Target, a Toprim domain-containing protein from Acidobacteriota (possibly a single domain of it): MLCATSGSKGGLYAWEQVQQCSEVILVEGLFDYAVLWQAGFRHLTCSLGAHLNTYQFRQLCDRPRTVFLTFDVDANGSGQQASQQLAQRLRAQGIAARRVLLPEGHDPNSFFVHGGDAGQFQALLGVAQP

Starting binder, a 125-residue nanobody: QVQLVESGGGSVQAGGSLRLSCAASGQTSSIDFMGWFRQAPGKEREGVAALRWSSGSTYYADSVKGRFTVSLDNAKNTVYLQMNSLKPEDTALYYCAAFAFPTDGAHAGELYLYWGQGTQVTVSA

This is the structural model for those sequences.
Amino acid sequence: MLCATSGSKGGLYAWEQVQQCSEVILVEGLFDYAVLWQAGFRHLTCSLGAHLNTYQFRQLCDRPRTVFLTFDVDANGSGQQASQQLAQRLRAQGIAARRVLLPEGHDPNSFFVHGGDAGQFQALLGVAQP
Amino acid sequence: QVQLVESGGGSVQAGGSLRLSCAASGQTSSIDFMGWFRQAPGKEREGVAALRWSSGSTYYADSVKGRFTVSLDNAKNTVYLQMNSLKPEDTALYYCAAFAFPTDGAHAGELYLYWGQGTQVTVSA
Repeated sequence: MLCATSGSKGGLYAWEQVQQCSEVILVEGLFDYAVLWQAGFRHLTCSLGAHLNTYQFRQLCDRPRTVFLTFDVDANGSGQQASQQLAQRLRAQGIAARRVLLPEGHDPNSFFVHGGDAGQFQALLGVAQP
Repeated sequence: QVQLVESGGGSVQAGGSLRLSCAASGQTSSIDFMGWFRQAPGKEREGVAALRWSSGSTYYADSVKGRFTVSLDNAKNTVYLQMNSLKPEDTALYYCAAFAFPTDGAHAGELYLYWGQGTQVTVSA
């Protein structure tokens, strides 16, 4: 108990809740995490930063799973390229990485504000791109 | 269990200021994040500002950066939202929210998201 709590420095948020899951939704920001949580998605974790660190990457790779990468796409496309590169790195480790493409460049927080709902997000998970 | 009670909402003219408070009670030592969301009529809730208790790190929506400041009074288990340069677009029901790891009850040992009842902020042109 104490070791698990203290040993999670710099790790994925609430990782213990999803470590055993065969599918995990990964978002970048806290607000994205909270709105998906409220919409009923529980296979959910968050990097709480602009980039995954080495420890977070190893957490995703500690067992076979599908990871739904739900990252921001910025106006110049660099976020989309970074997401593709992360997906390739995960696949090299045996992880089924899928990229969730939200319409109009939204992140989850802005998606719901602009009329998105849980059913639509679930459908986007179903068509997420390799 | 964690309970959250908001206060400080009200009506103000555009350009004005308000300070919201959110007092946490119950298992407050289990709180990891605490912050503010808002819901305008006909829209879903959106994140506004939040603070991680352990590190003091703050997070802001782009629409409020530079105008809103979130802060924590550890002694009172209270998070504040200072809202300056208010705009009519800031009109919404403001909710306090907390992610916590409760030690008893139905969600013991699990991350859980607690919500307050909300406080109304109205900004007139």

The site is largely helical. Target residues L30, F31, Y33, A34 and W37 form a hydrophobic surface, flanked by loop residue Y13 and polar Q38, while N109, F112 and V113 meet the nanobody's framework. All three CDRs take part. Numbering is sequential along each chain and follows no antibody scheme.

All structures and binding effects here are predicted by computer, and none is measured. Each variant is compared with the parent, the best design so far.

## Variant 1: F33Q and Y59L

In the binder, CDR1 residue F33 rests against target Y13, L30 and L48, while Y59 in CDR2 grazes target F31.

The modelled interface deteriorates sharply. No reliable binding pose emerges, so there are no new contacts to inspect. Polar glutamine may suit this hydrophobic patch poorly, though Y59L could share the blame.

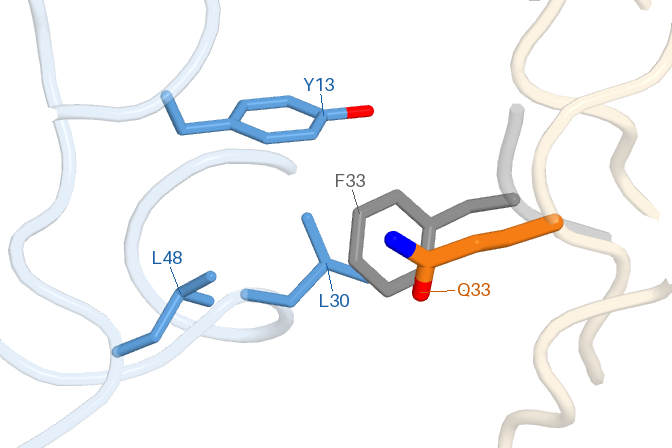
F33Q beside target Y13, L30 and L48, with the old side chain gray, the new one orange and target residues blue. These views use one predicted model apiece and draw its polar contacts as dashes; the text counts only contacts that most of the models share.

## Variant 2: F33W and F101Y

Binder F33 now gives way to a larger aromatic. F101, in CDR3, only brushes target Q17.

This pair improves the modelled interface and becomes the parent. Binder W33 lies against target Y13, L30 and A34, leaving L48, and adds a hydrogen bond to Y13. Binder Y101 stays peripheral, and Y59 takes up a contact with target L30 as F99 loses one. Tryptophan, combining a broad ring with a hydrogen-bond donor, is the likelier contributor, although it is not tested alone.

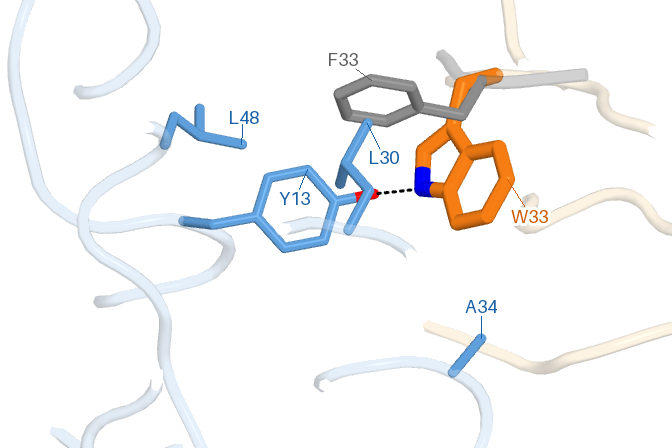
F33W with target Y13, L30, A34 and L48.

## Variant 3: F99M, H107N, L111P and Y112V

All four mutations fall in CDR3. Binder F99 touches target Y33, A34 and W37, L111 touches target Y13 and Y33, and Y112 touches target W37. H107 has no lasting contact.

The result is a much poorer modelled interface. Binder M99 keeps target Y33 and W37, P111 turns to Q17 and W37, and binder L113 loses W37. A new salt bridge from binder E110 to target R42 does not compensate. Proline restricts the backbone and may reshape the loop.

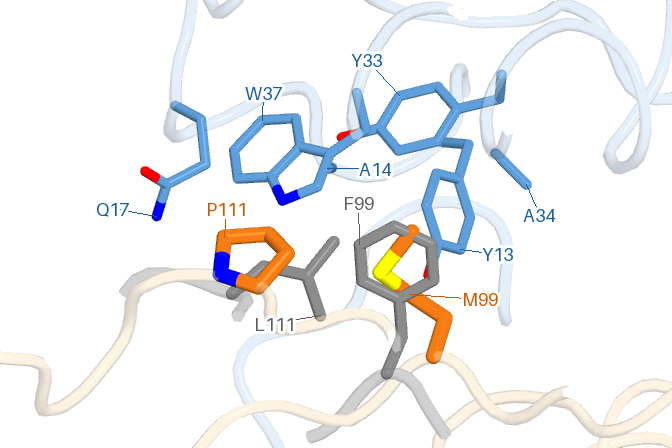
L111P and F99M near target Y13, Q17, Y33 and W37.

## Variant 4: R52N, Y59D, L111F and L113F

In CDR2, R52 contacts target Y13 and L30, and Y59 also meets L30. In CDR3, L111 sits against target Y13 and Y33, and L113 against target W37.

Here the modelled interface deteriorates severely. Binder N52 loses touch with the target, D59 meets target F31, and F111 moves to target A14 and Q17. Binder F113 covers target A34 and W37, but the framework loses its F37 contact with target F31 and its W115 hydrogen bond to target Q38. The bulkier CDR3 residues may displace the framework.

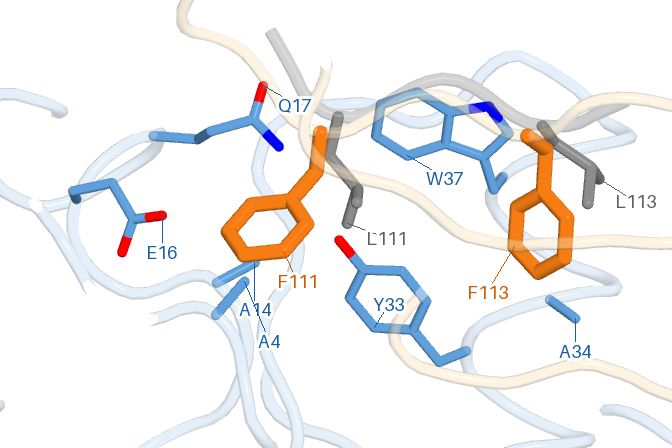
L111F and L113F among target A14, Q17, Y33, A34 and W37.

## Variant 5: R52L and Y101R

Binder R52 lies against target Y13 and L30, and Y101 skims target A14 and Q17.

The modelled interface improves, and both mutations are carried forward. Binder L52 keeps the L30 contact, while R101 forms a salt bridge with target E16. Each plausibly suits its surroundings: a nonpolar side chain beside a leucine, and a positive charge beside an acid.

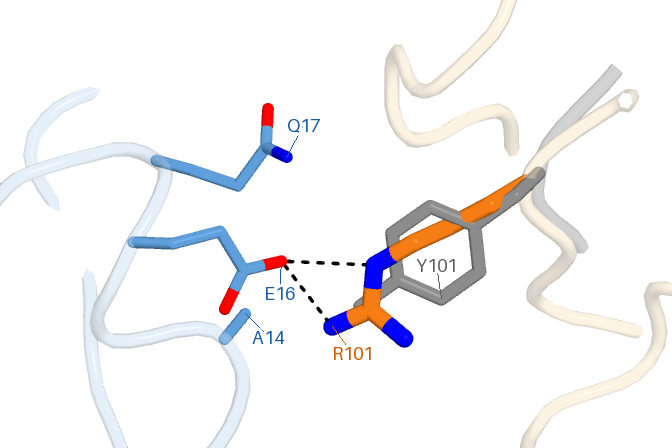
Y101R with target A14, E16 and Q17.

## Variant 6: H107N and Y112G

Neither H107 nor Y112 of the binder holds a persistent target contact in this parent.

The modelled interface is essentially unchanged, so the parent stays. Binder N107 remains clear of the target and G112 just grazes target W37, suggesting that neither original side chain contributes much.

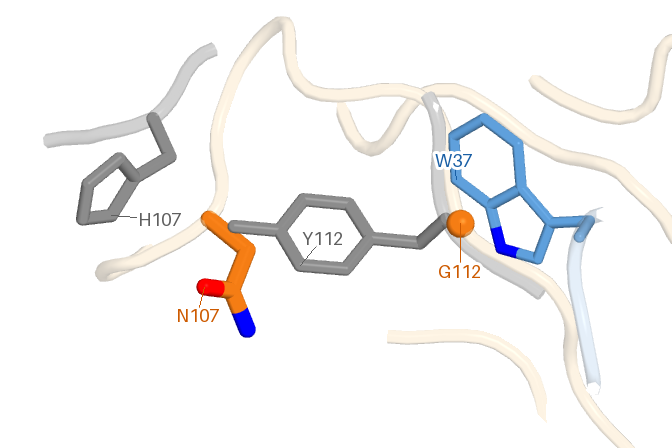
Y112G and H107N, shown with target W37.

## Variant 7: D32F and F99Y

Binder D32 rests against target Y13 and hydrogen-bonds to it. F99 contacts target Y33, A34 and W37.

A steep deterioration of the modelled interface follows, with no dependable pose. Phenylalanine cannot make the aspartate's hydrogen bond, and tyrosine brings a hydroxyl to a hydrophobic surface. Either could be responsible.

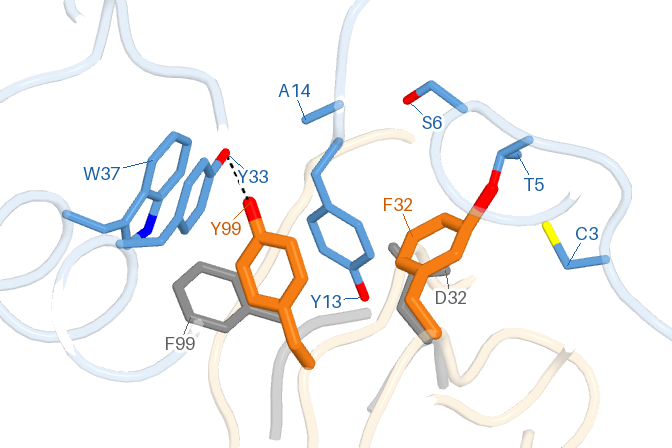
F99Y and D32F near target Y13, Y33 and W37.

## Variant 8: W33D and Y59M

Binder W33 spans target Y13, L30 and A34 and hydrogen-bonds to Y13, while Y59 touches target L30.

The modelled interface deteriorates greatly. Binder D33 still hydrogen-bonds to target Y13, and both new residues reach L30. However, position 33 loses target A34, binder D32 loses Y13, and L52 loses L30. A hydrogen bond apparently cannot replace the ring's nonpolar bulk.

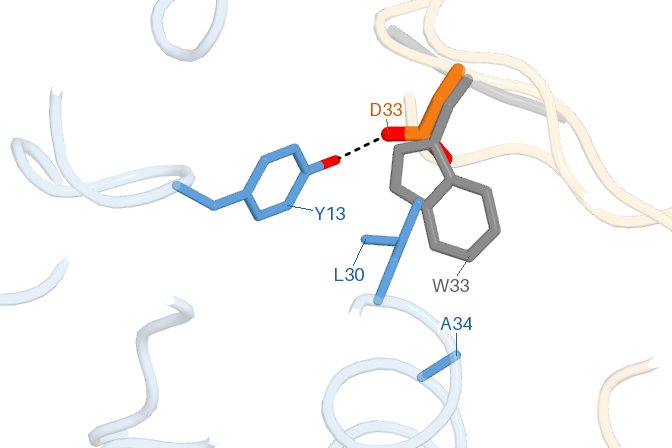
W33D against target Y13, L30 and A34.

## Variant 9: S55D, F99L, R101Y and Y112G

Binder F99 contacts target Y33, A34 and W37, and R101 pairs with target E16. S55 and Y112 have no stable partners.

Together these leave the modelled interface far weaker. Binder L99 touches target Y13 and Y33 but misses W37, Y101 meets target Q17 without a salt bridge, and L52 loses target L30. Binder D55 and G112 stay out of contact, so positions 99 and 101 are the likelier causes.

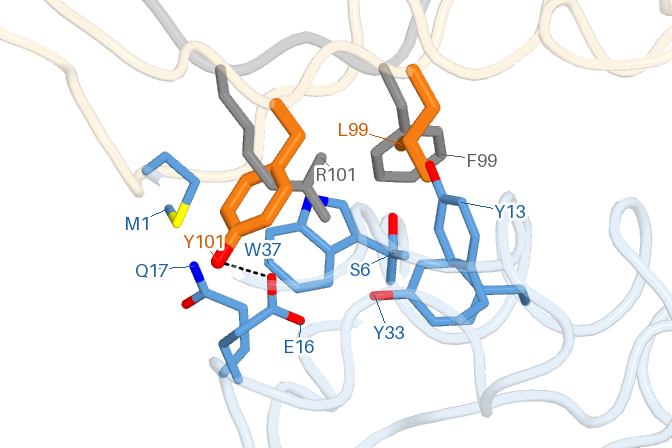
F99L and R101Y with target Y13, E16, Q17, Y33 and W37.

## Variant 10: A50F and G109S

Binder A50 nestles against target F31, and G109 makes a backbone hydrogen bond to target Q17.

The modelled interface deteriorates heavily. The pose shifts, binder F50 meets target L30 instead of F31, and S109 loses the hydrogen bond. Binder E44, Y59 and L111 also lose contacts. A ring may not fit where alanine did, and the loop may need glycine's flexibility.

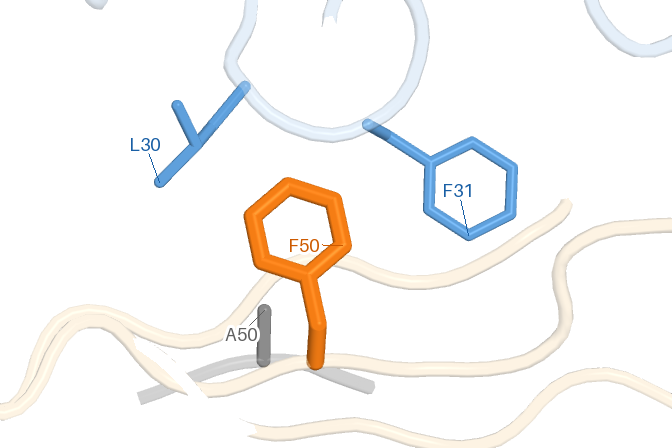
A50F beside target L30 and F31.

## Variant 11: F99L and L113F

Binder F99 lies on target Y33, A34 and W37, and L113 on target W37 and Q38.

This exchange makes the modelled interface much worse. Binder F113 adds target A34, but L99 again settles on target Y13 and Y33, and L52 loses target L30. The pattern echoes variant 9, which casts suspicion on the shared F99L.

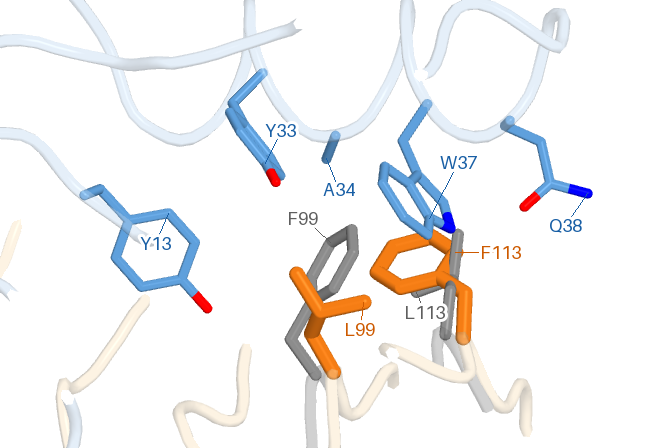
F99L and L113F with target Y13, Y33, A34, W37 and Q38.

## Variant 12: F99L and L111R

Binder F99 and L111 both touch target Y33 and W37. F99 also meets target A34, and L111 meets target Q17.

Again the modelled interface deteriorates by a wide margin. In a shifted pose, binder L99 keeps target Y33 and A34, while R111 only brushes target Q38. CDR2 gains contacts, but binder W33 loses its hydrogen bond to target Y13. Neither new residue covers target W37, and arginine's charge probably suits this aromatic patch less well than leucine.

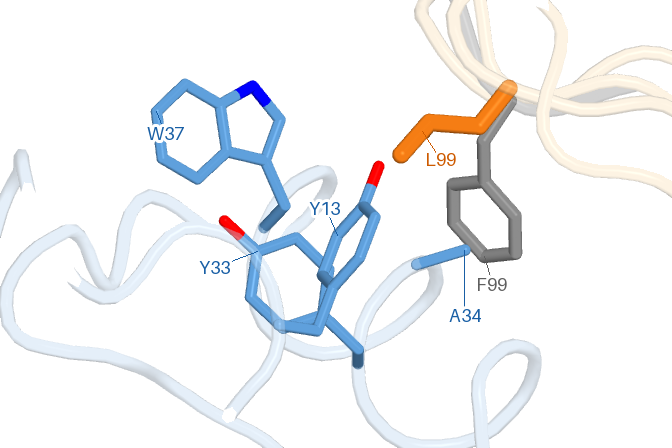
F99L near target Y13, Y33, A34 and W37, with the old binder laid onto the new pose.

## Variant 13: S54N and L113F

Binder S54 makes no regular contact, whereas L113 touches target W37 and Q38.

The modelled interface deteriorates, though less drastically. Binder N54 stays free, F113 keeps only target Q38, and binder W115 loses its hydrogen bond to Q38, as in variant 4. Phenylalanine may fit this spot less well than leucine.

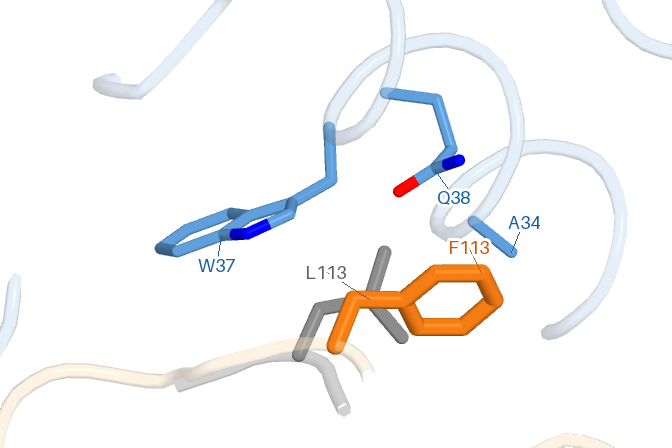
L113F beside target A34, W37 and Q38.

## Variant 14: S54N, F99M, A106E and Y112G

Of these binder residues, only F99 consistently engages the target, at Y33, A34 and W37.

The combination improves the modelled interface and becomes the parent. Binder M99 spans target Y13, Y33 and W37, and L113 picks up target A34. Binder N54 and E106 stay out of contact, and G112 grazes target W37. Flexible methionine may reach where branched leucine cannot, but no single mutation can be credited. Its presence in variant 3 shows how much accompanying changes can matter.

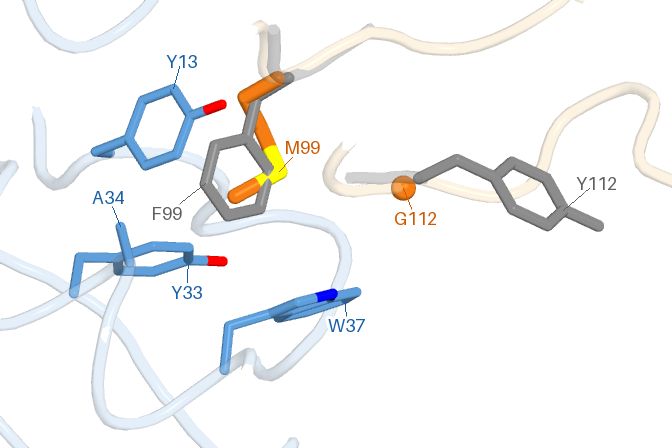
F99M and Y112G with target Y13, Y33, A34 and W37.

## Variant 15: S55R and Y59H

Binder S55 has no settled contact, and Y59 leans on target L30.

With these mutations the modelled interface deteriorates. Binder R55 hydrogen-bonds to the backbone of target S8, and R101 to target Q17. However, H59 only skims target L30 and F31, binder W33 loses its hydrogen bond to Y13, and L113 loses Q38. Gains at the edge probably fail to offset these losses.

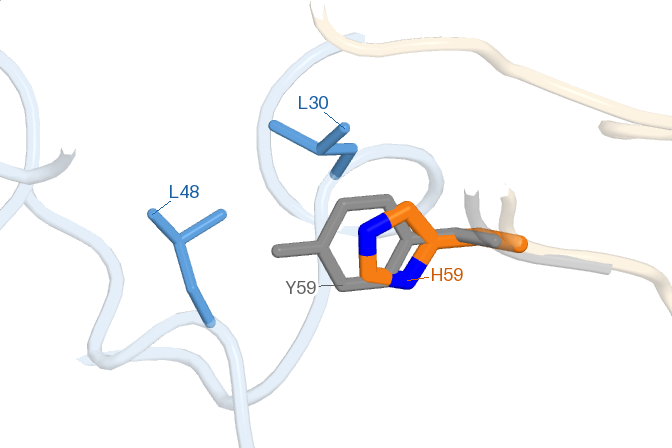
Y59H near target L30 and L48.

## The final design

Variant 14 is the best overall, with a confidently modelled interface far better than the starting one. It carries F33W, R52L, S54N, F99M, F101R, A106E and Y112G.

Final sequence: QVQLVESGGGSVQAGGSLRLSCAASGQTSSIDWMGWFRQAPGKEREGVAALLWNSGSTYYADSVKGRFTVSLDNAKNTVYLQMNSLKPEDTALYYCAAMARPTDGEHAGELGLYWGQGTQVTVSA

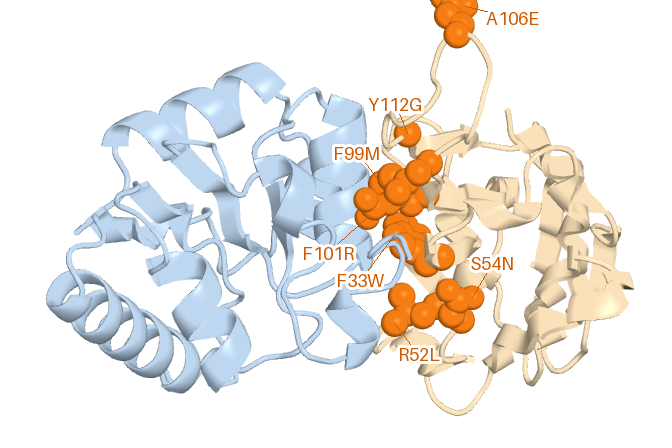
The final complex, with the target pale blue, the binder pale orange and side chains that differ from the start as orange spheres.

## What this target wants

The predictions favor broad hydrophobic coverage anchored by a few polar bonds. Around target Y13 and L30, they favor binder D32 for hydrogen bonding, a large aromatic at 33, leucine at 52 and tyrosine at 59. Against target Y33 and W37, they favor methionine or phenylalanine at binder position 99, with leucines at 111 and 113. Small A50 suits target F31, and arginine at 101 complements target E16.

The binder's framework also carries the predicted interface: F37 meets target F31 and A34, E44 meets F112, the R45 and G47 backbones bond to N109, and W115 bonds to Q38.

The predictions disfavor small or polar replacements at binder position 33, leucine at 99, bulk at 50 or 113, and replacing D32, Y59, G109 or L111. These mutations always come with others, so each warning is an inference. Binder positions 54, 106, 107 and 112 appear more tolerant.